The starting design was a nanobody modelled against the excisionase family DNA binding protein of Haloactinospora alba, lying across the target's N-terminal loop and neighbouring strands.

Target: MSIPHSWPAPLLRPGDVAEVFGVTTSTVNVWVREGRLSPVVVTPGGHRRFLPDDVHTLLAAIHHQDGGGQA

Starting nanobody: QVQLVESGGGLVQAGGSLRLSCAASGYTDSILIMGWFRQAPGKEREGVAAMFIFPERPLYADSVKGRFTISRDKGKNTVYLQMDSLKPEDTATYYCAAQYLGRGGDEEIQWGQGTQVTVSS

A model of the two together, with the target as the first chain:
Amino acid sequence: MSIPHSWPAPLLRPGDVAEVFGVTTSTVNVWVREGRLSPVVVTPGGHRRFLPDDVHTLLAAIHHQDGGGQA
Amino acid sequence: QVQLVESGGGLVQAGGSLRLSCAASGYTDSILIMGWFRQAPGKEREGVAAMFIFPERPLYADSVKGRFTISRDKGKNTVYLQMDSLKPEDTATYYCAAQYLGRGGDEEIQWGQGTQVTVSS
Repeated sequence: MSIPHSWPAPLLRPGDVAEVFGVTTSTVNVWVREGRLSPVVVTPGGHRRFLPDDVHTLLAAIHHQDGGGQA
Repeated sequence: QVQLVESGGGLVQAGGSLRLSCAASGYTDSILIMGWFRQAPGKEREGVAAMFIFPERPLYADSVKGRFTISRDKGKNTVYLQMDSLKPEDTATYYCAAQYLGRGGDEEIQWGQGTQVTVSS
């Protein structure tokens, strides 16, 4: 796995991810359980953090699937 | 906050090896990522290698994969960069960086002073 292009930009909290997609943090948690998105760090307080690069990759994947809705 | 002390730079012939060290002190329990960037004259600073701390996961720039190895000594809050098979294009100032969770919950980054690596042909 290569160095993230976004590093050293701040990592994203689950709420930040939820905002990007317009979903709830519960949906983000489902994505984590299903392996669609993985946290790269767990803080000392036990909170998950995500790479902006991984979030962008997931966003692109979802748009690719949704892009088939119109001919 | 966090203080970083780098060492191990120098002048080496192409094909040679160097080992960089970066020791963190101070508020080290909040460190999320440690690693190295480099910057050559006239170029943008680029990431070289990073170690995510929890869980531990090393990452590398494509240009250094197979030649550089990042490792961490958990007991000393120190990361190392073993640089093998060095090339003249690896010549740069190498900066240690630590990305950590500040007191207010915001992520902050601390940079080391930089250490020069020069690879002669």

On the loop, binder Ile33, Phe37, Ala50 and Gln99 surrounded target Trp7. On the strands, binder Leu32, Phe52, Phe54 and Leu101 met the target segment from Val40 to Thr43. Numbering is sequential along each chain, not by an antibody scheme. All structures and effects on binding were computed rather than measured.

## Round 1

With serine 30 to isoleucine, phenylalanine 52 to proline and glutamate 107 to leucine, predicted affinity fell below that of the parent sequence, the best design so far. Binder Ser30 had made no steady contact, but Phe52 had covered target Val40, Val41 and Leu51, and Glu107 had formed a salt bridge with target Arg49. The variant could not be placed reliably, and no single edit could be blamed.

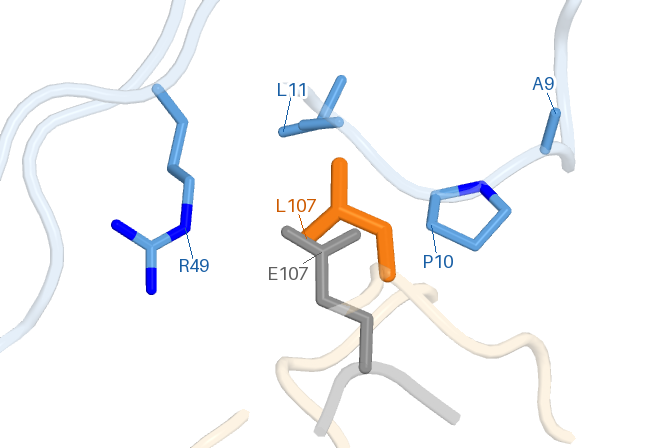
Glutamate 107 to leucine is overlaid on the earlier pose, with the old side chain gray, the new one orange, and target Pro10, Leu11 and Arg49 blue. Only one of the repeated predictions is pictured each time, with dashes for its possible hydrogen bonds; some don't hold up in repeat predictions, and the text doesn't count them.

## Round 2

Isoleucine 33 to valine, glycine 35 to arginine and phenylalanine 52 to leucine together yielded a looser predicted binder, with no dependable pose. The edits shrank two hydrophobic contact residues and put a bulky charge where binder Gly35 had grazed target Trp7; any of them could have contributed.

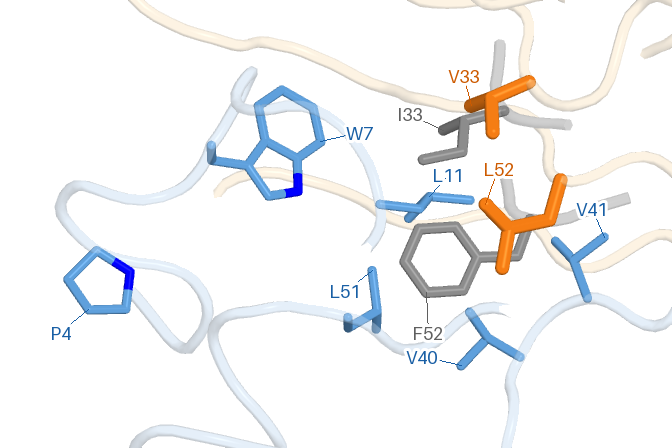
Phenylalanine 52 to leucine and isoleucine 33 to valine are shown with target Trp7, Leu11, Val40, Val41 and Leu51.

## Round 3

Given leucine 32 to threonine, alanine 50 to glutamate and phenylalanine 54 to tyrosine, binding was expected to diminish. The pose was uncertain. Reduced packing on target Val41 and Thr43 at binder position 32, or a charge against target Trp7 at position 50, may have been responsible.

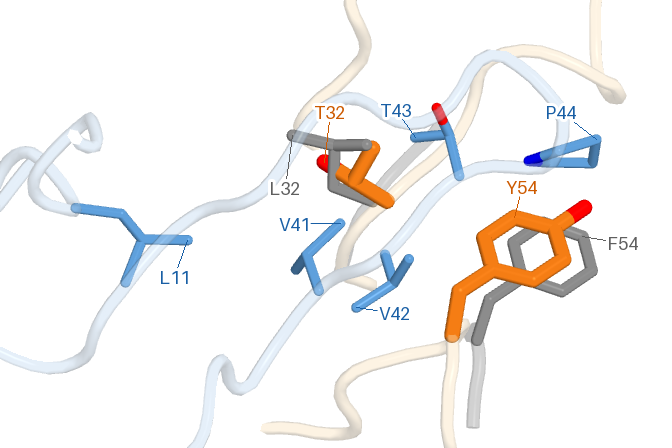
Phenylalanine 54 to tyrosine and leucine 32 to threonine appear beside target Val41 through Pro44.

## Round 4

With glutamate 107 to arginine, computed affinity dropped. Binder Glu107 had rested on target Pro10 and Leu11, hydrogen-bonded to the Leu11 backbone and paired with Arg49. No reliable pose emerged, plausibly because reversing the charge turned attraction into repulsion.

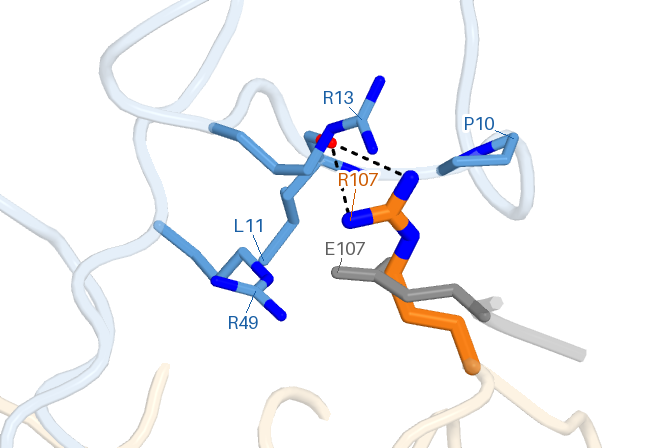
Glutamate 107 to arginine is shown with target Pro10, Leu11, Arg13 and Arg49.

## Round 5

Glutamine 99 to methionine gave a weaker modelled binder whose placement was unresolved. Binder Gln99 had hydrogen-bonded to target Trp7 and the Ala9 backbone. Methionine is similar in length but lacks the amide, suggesting that polar bonding mattered here.

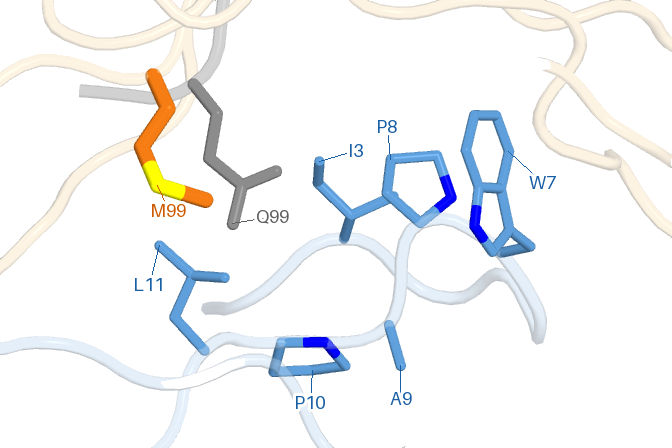
Glutamine 99 to methionine appears against target Trp7, Pro8 and Ala9.

## Round 6

Given leucine 32 to lysine, the model expected poorer binding. Binder Leu32 had lain against target Val41 and Thr43, a patch that probably offered little compensation for burying a charge. The lysine's own contacts could not be established.

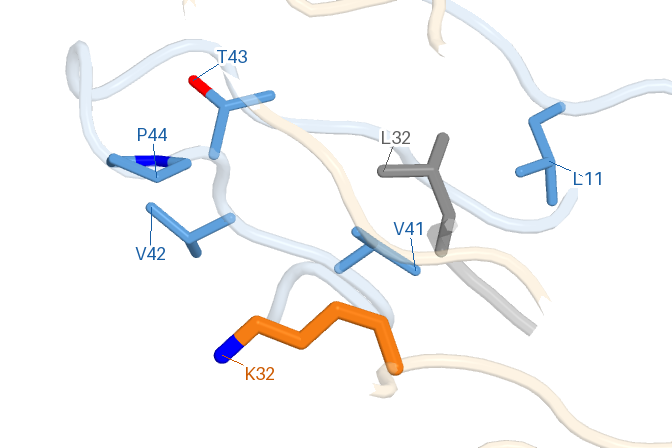
Leucine 32 to lysine is shown near target Val41 and Thr43.

## Round 7

With glycine 35 to proline, predicted affinity declined. Binder Gly35 had only brushed target Trp7, and the variant lacked a trustworthy pose, so contacts explained little. Proline may have distorted the nanobody's backbone. The starting design remained the parent sequence.

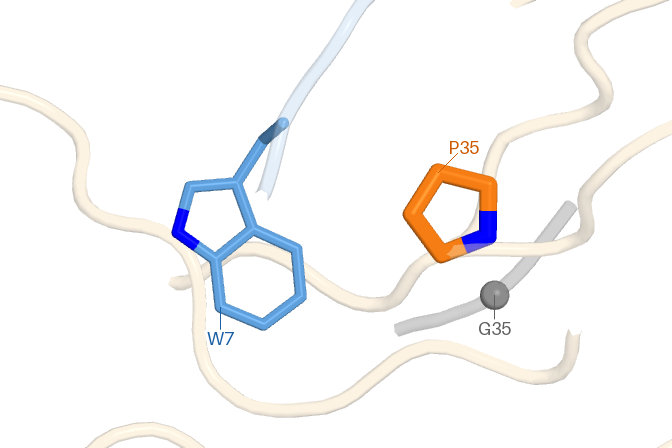
Glycine 35 to proline appears beside target Trp7.

## Round 8

Phenylalanine 54 to asparagine yielded a tighter predicted binder. Binder Asn54 kept the backbone-to-backbone hydrogen bond with target Val42 and added a side-chain bond to the same residue's backbone. A small amide apparently suited this strand edge better than an aromatic ring, and the edit was carried forward.

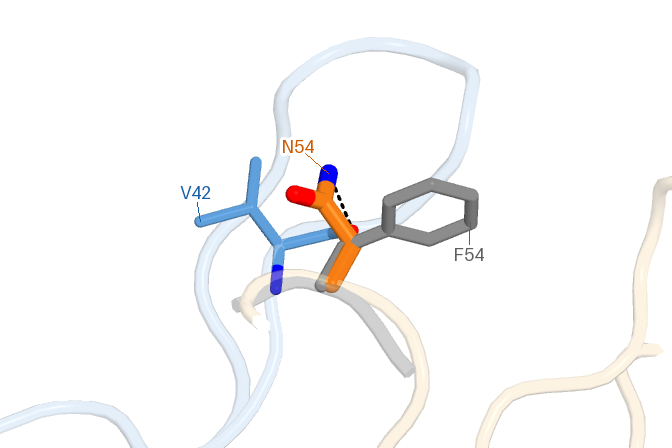
Phenylalanine 54 to asparagine is shown with target Val42.

## Round 9

Given isoleucine 33 to valine, expected binding was weaker than for the new parent sequence. The shorter side chain still met target Trp7 but no longer reached Leu11, a likely cause. Elsewhere, binder Phe52 lost target Val41 and binder Tyr60 lost a backbone bond to target Met1, while new contacts with target Ile3 and Pro8 evidently did not compensate.

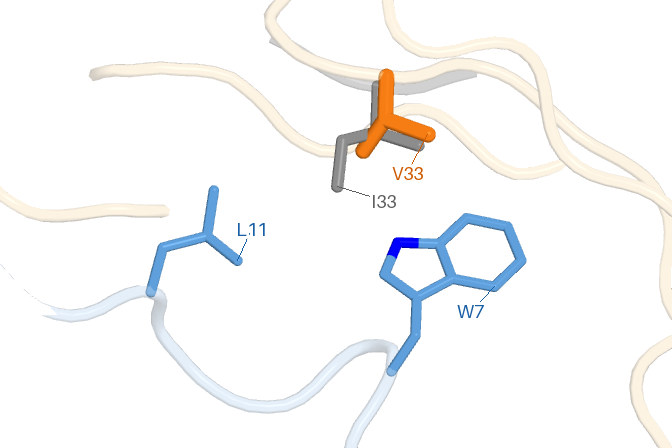
Isoleucine 33 to valine appears with target Trp7 and Leu11.

## Round 10

With serine 30 to tyrosine, computed affinity stayed about where it was. Binder Tyr30 settled against target Pro44, which serine had only skimmed. The added contact seemed to contribute little, and the edit was not kept.

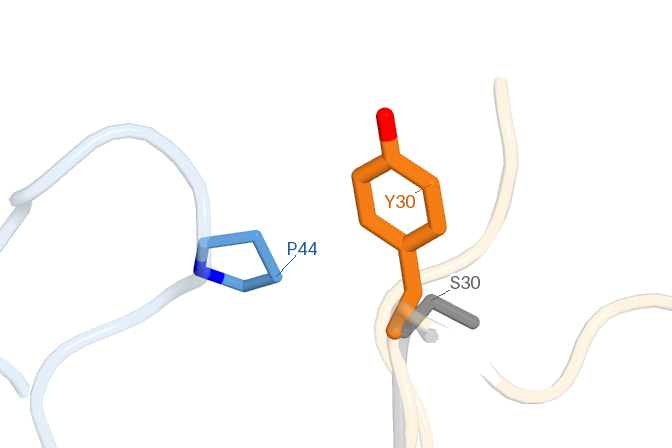
Serine 30 to tyrosine is shown beside target Pro44.

## Round 11

Isoleucine 33 to phenylalanine produced a far looser predicted binder that could not be positioned with confidence. The ring was probably too bulky for the space isoleucine had filled against target Trp7 and Leu11. Together with the valine result, this suggested a narrow tolerance for size and shape.

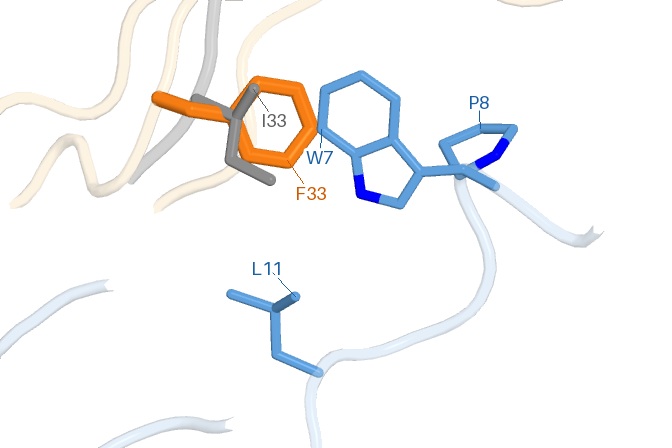
Isoleucine 33 to phenylalanine appears with target Trp7, Pro8 and Leu11.

## Round 12

Given glutamate 107 to aspartate, the model expected diminished binding. Binder Asp107 retained the salt bridge to target Arg49, the Pro10 contact and the Leu11 backbone bond, but stopped packing against Leu11. New contacts from binder Ala97 to target Trp7 and binder Asp106 to target Arg13 did not rescue it. Glutamate's length therefore appeared to matter alongside its charge.

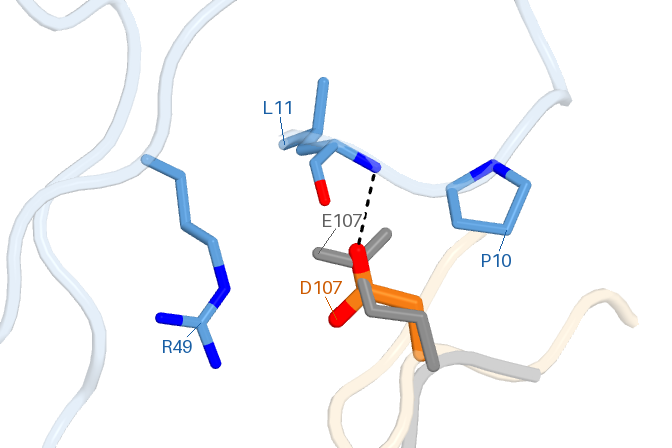
Glutamate 107 to aspartate is shown with target Pro10, Leu11 and Arg49.

## Round 13

With alanine 50 to leucine, predicted affinity rose. Binder Ala50 had reached only target Trp7, whereas leucine also engaged Ile3 and Pro4. Fuller hydrophobic packing on the loop probably outweighed the loss of the backbone bond between binder Tyr60 and target Met1. Leu50 joined Asn54 in the parent sequence.

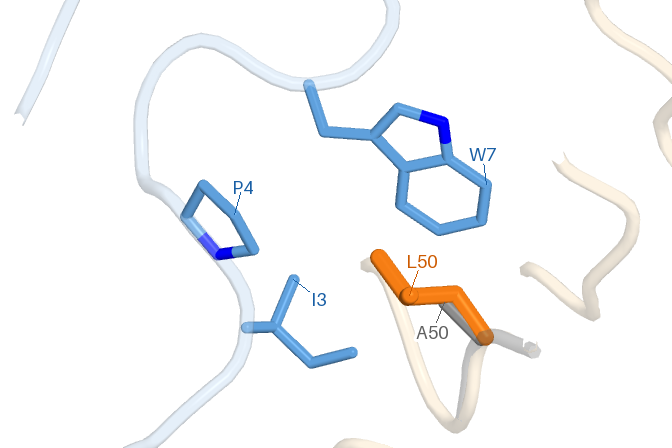
Alanine 50 to leucine appears among target Ile3, Pro4 and Trp7.

## Round 14

Aspartate 106 to glutamate yielded a binder predicted to be roughly equivalent to the parent sequence. The salt bridge from binder Asp106 to target Arg13 disappeared, as did the bond from the binder's Gly105 backbone to that arginine. These interactions seemed dispensable, and the parent sequence was retained.

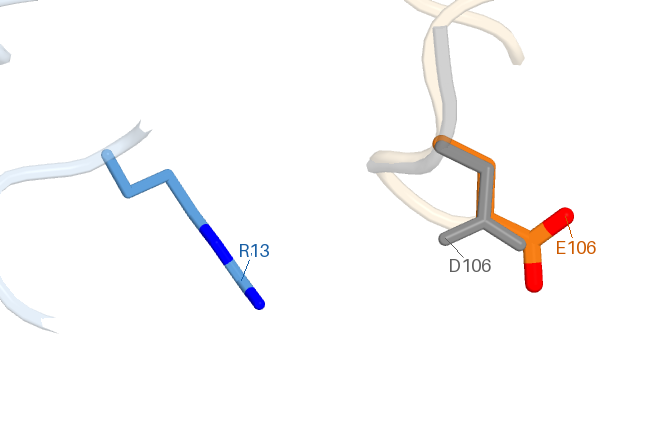
Aspartate 106 to glutamate is shown with target Arg13.

## Round 15

Given arginine 57 to lysine, leucine 59 to glycine and isoleucine 109 to valine, binding was expected to improve. Binder Lys57 lay against target Met1, which arginine had scarcely reached. Binder Gly59 gave up leucine's packing on target Met1 and Pro4, and binder Val109 only grazed target Pro8, where isoleucine had packed.

Target Met1 also gained a contact with binder Phe52 and regained its backbone bond with binder Tyr60. Removing the leucine may have let the target's N-terminus settle closer, although no edit was tested alone. All three were carried forward.

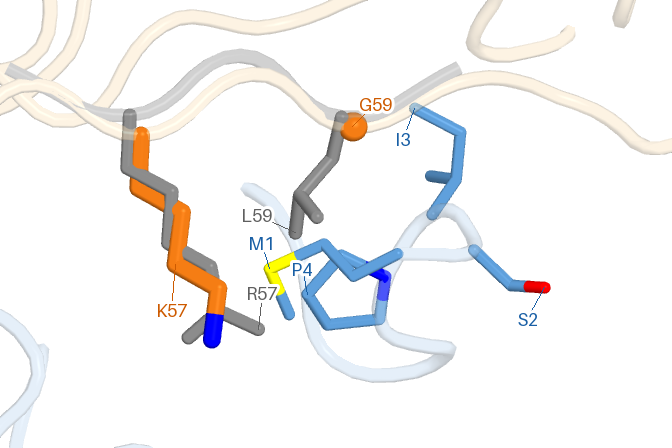
Leucine 59 to glycine and arginine 57 to lysine appear with target Met1 through Pro4.

## Round 16

With leucine 32 to arginine, computed affinity fell sharply, and no credible pose was found. As with lysine, a long, charged side chain seemed a poor substitute for leucine against target Val41 and Thr43.

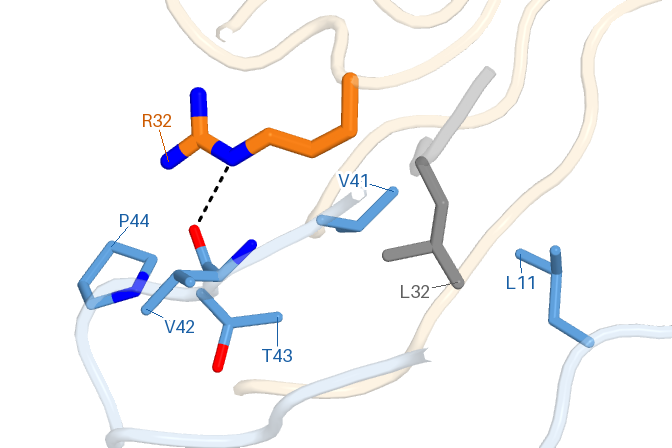
Leucine 32 to arginine is shown near target Val41 and Thr43.

## Final design and target preferences

The best design, from round 15, had a confidently modelled interface and was predicted to bind far better than the start. It carried Leu50, Asn54, Lys57, Gly59 and Val109.

Final nanobody: QVQLVESGGGLVQAGGSLRLSCAASGYTDSILIMGWFRQAPGKEREGVALMFINPEKPGYADSVKGRFTISRDKGKNTVYLQMDSLKPEDTATYYCAAQYLGRGGDEEVQWGQGTQVTVSS

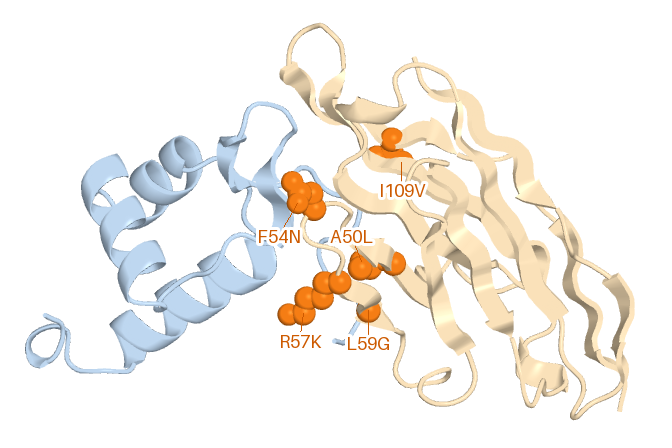
The final complex is shown with the target pale blue, the binder pale orange and side chains that differ from the start as orange spheres.

The predictions favored closely fitted hydrophobic side chains on both parts of the site. On the target's loop, this meant binder Ile33 against Trp7 and Leu11 and binder Leu50 across Ile3, Pro4 and Trp7. On the target's strands, it meant binder Leu32 against Val41 and Thr43. Binder Phe37, Phe52 and Leu101 added packing, though none was tested alone.

The favored polar residues on the binder were Asn54 for the target's Val42 backbone, Gln99 for target Trp7 and Ala9, and Glu107 for target Leu11 and Arg49. Binder Tyr60, Asp62 and Lys65, never edited, hydrogen-bonded to the target's N-terminus, and binder Lys57, Gly59 and Val109 were supported only as a set. The predictions argued against a positive charge at binder position 32, a smaller or bulkier residue at 33, proline at 35, loss of the amide at 99, and shortening or charge reversal at 107.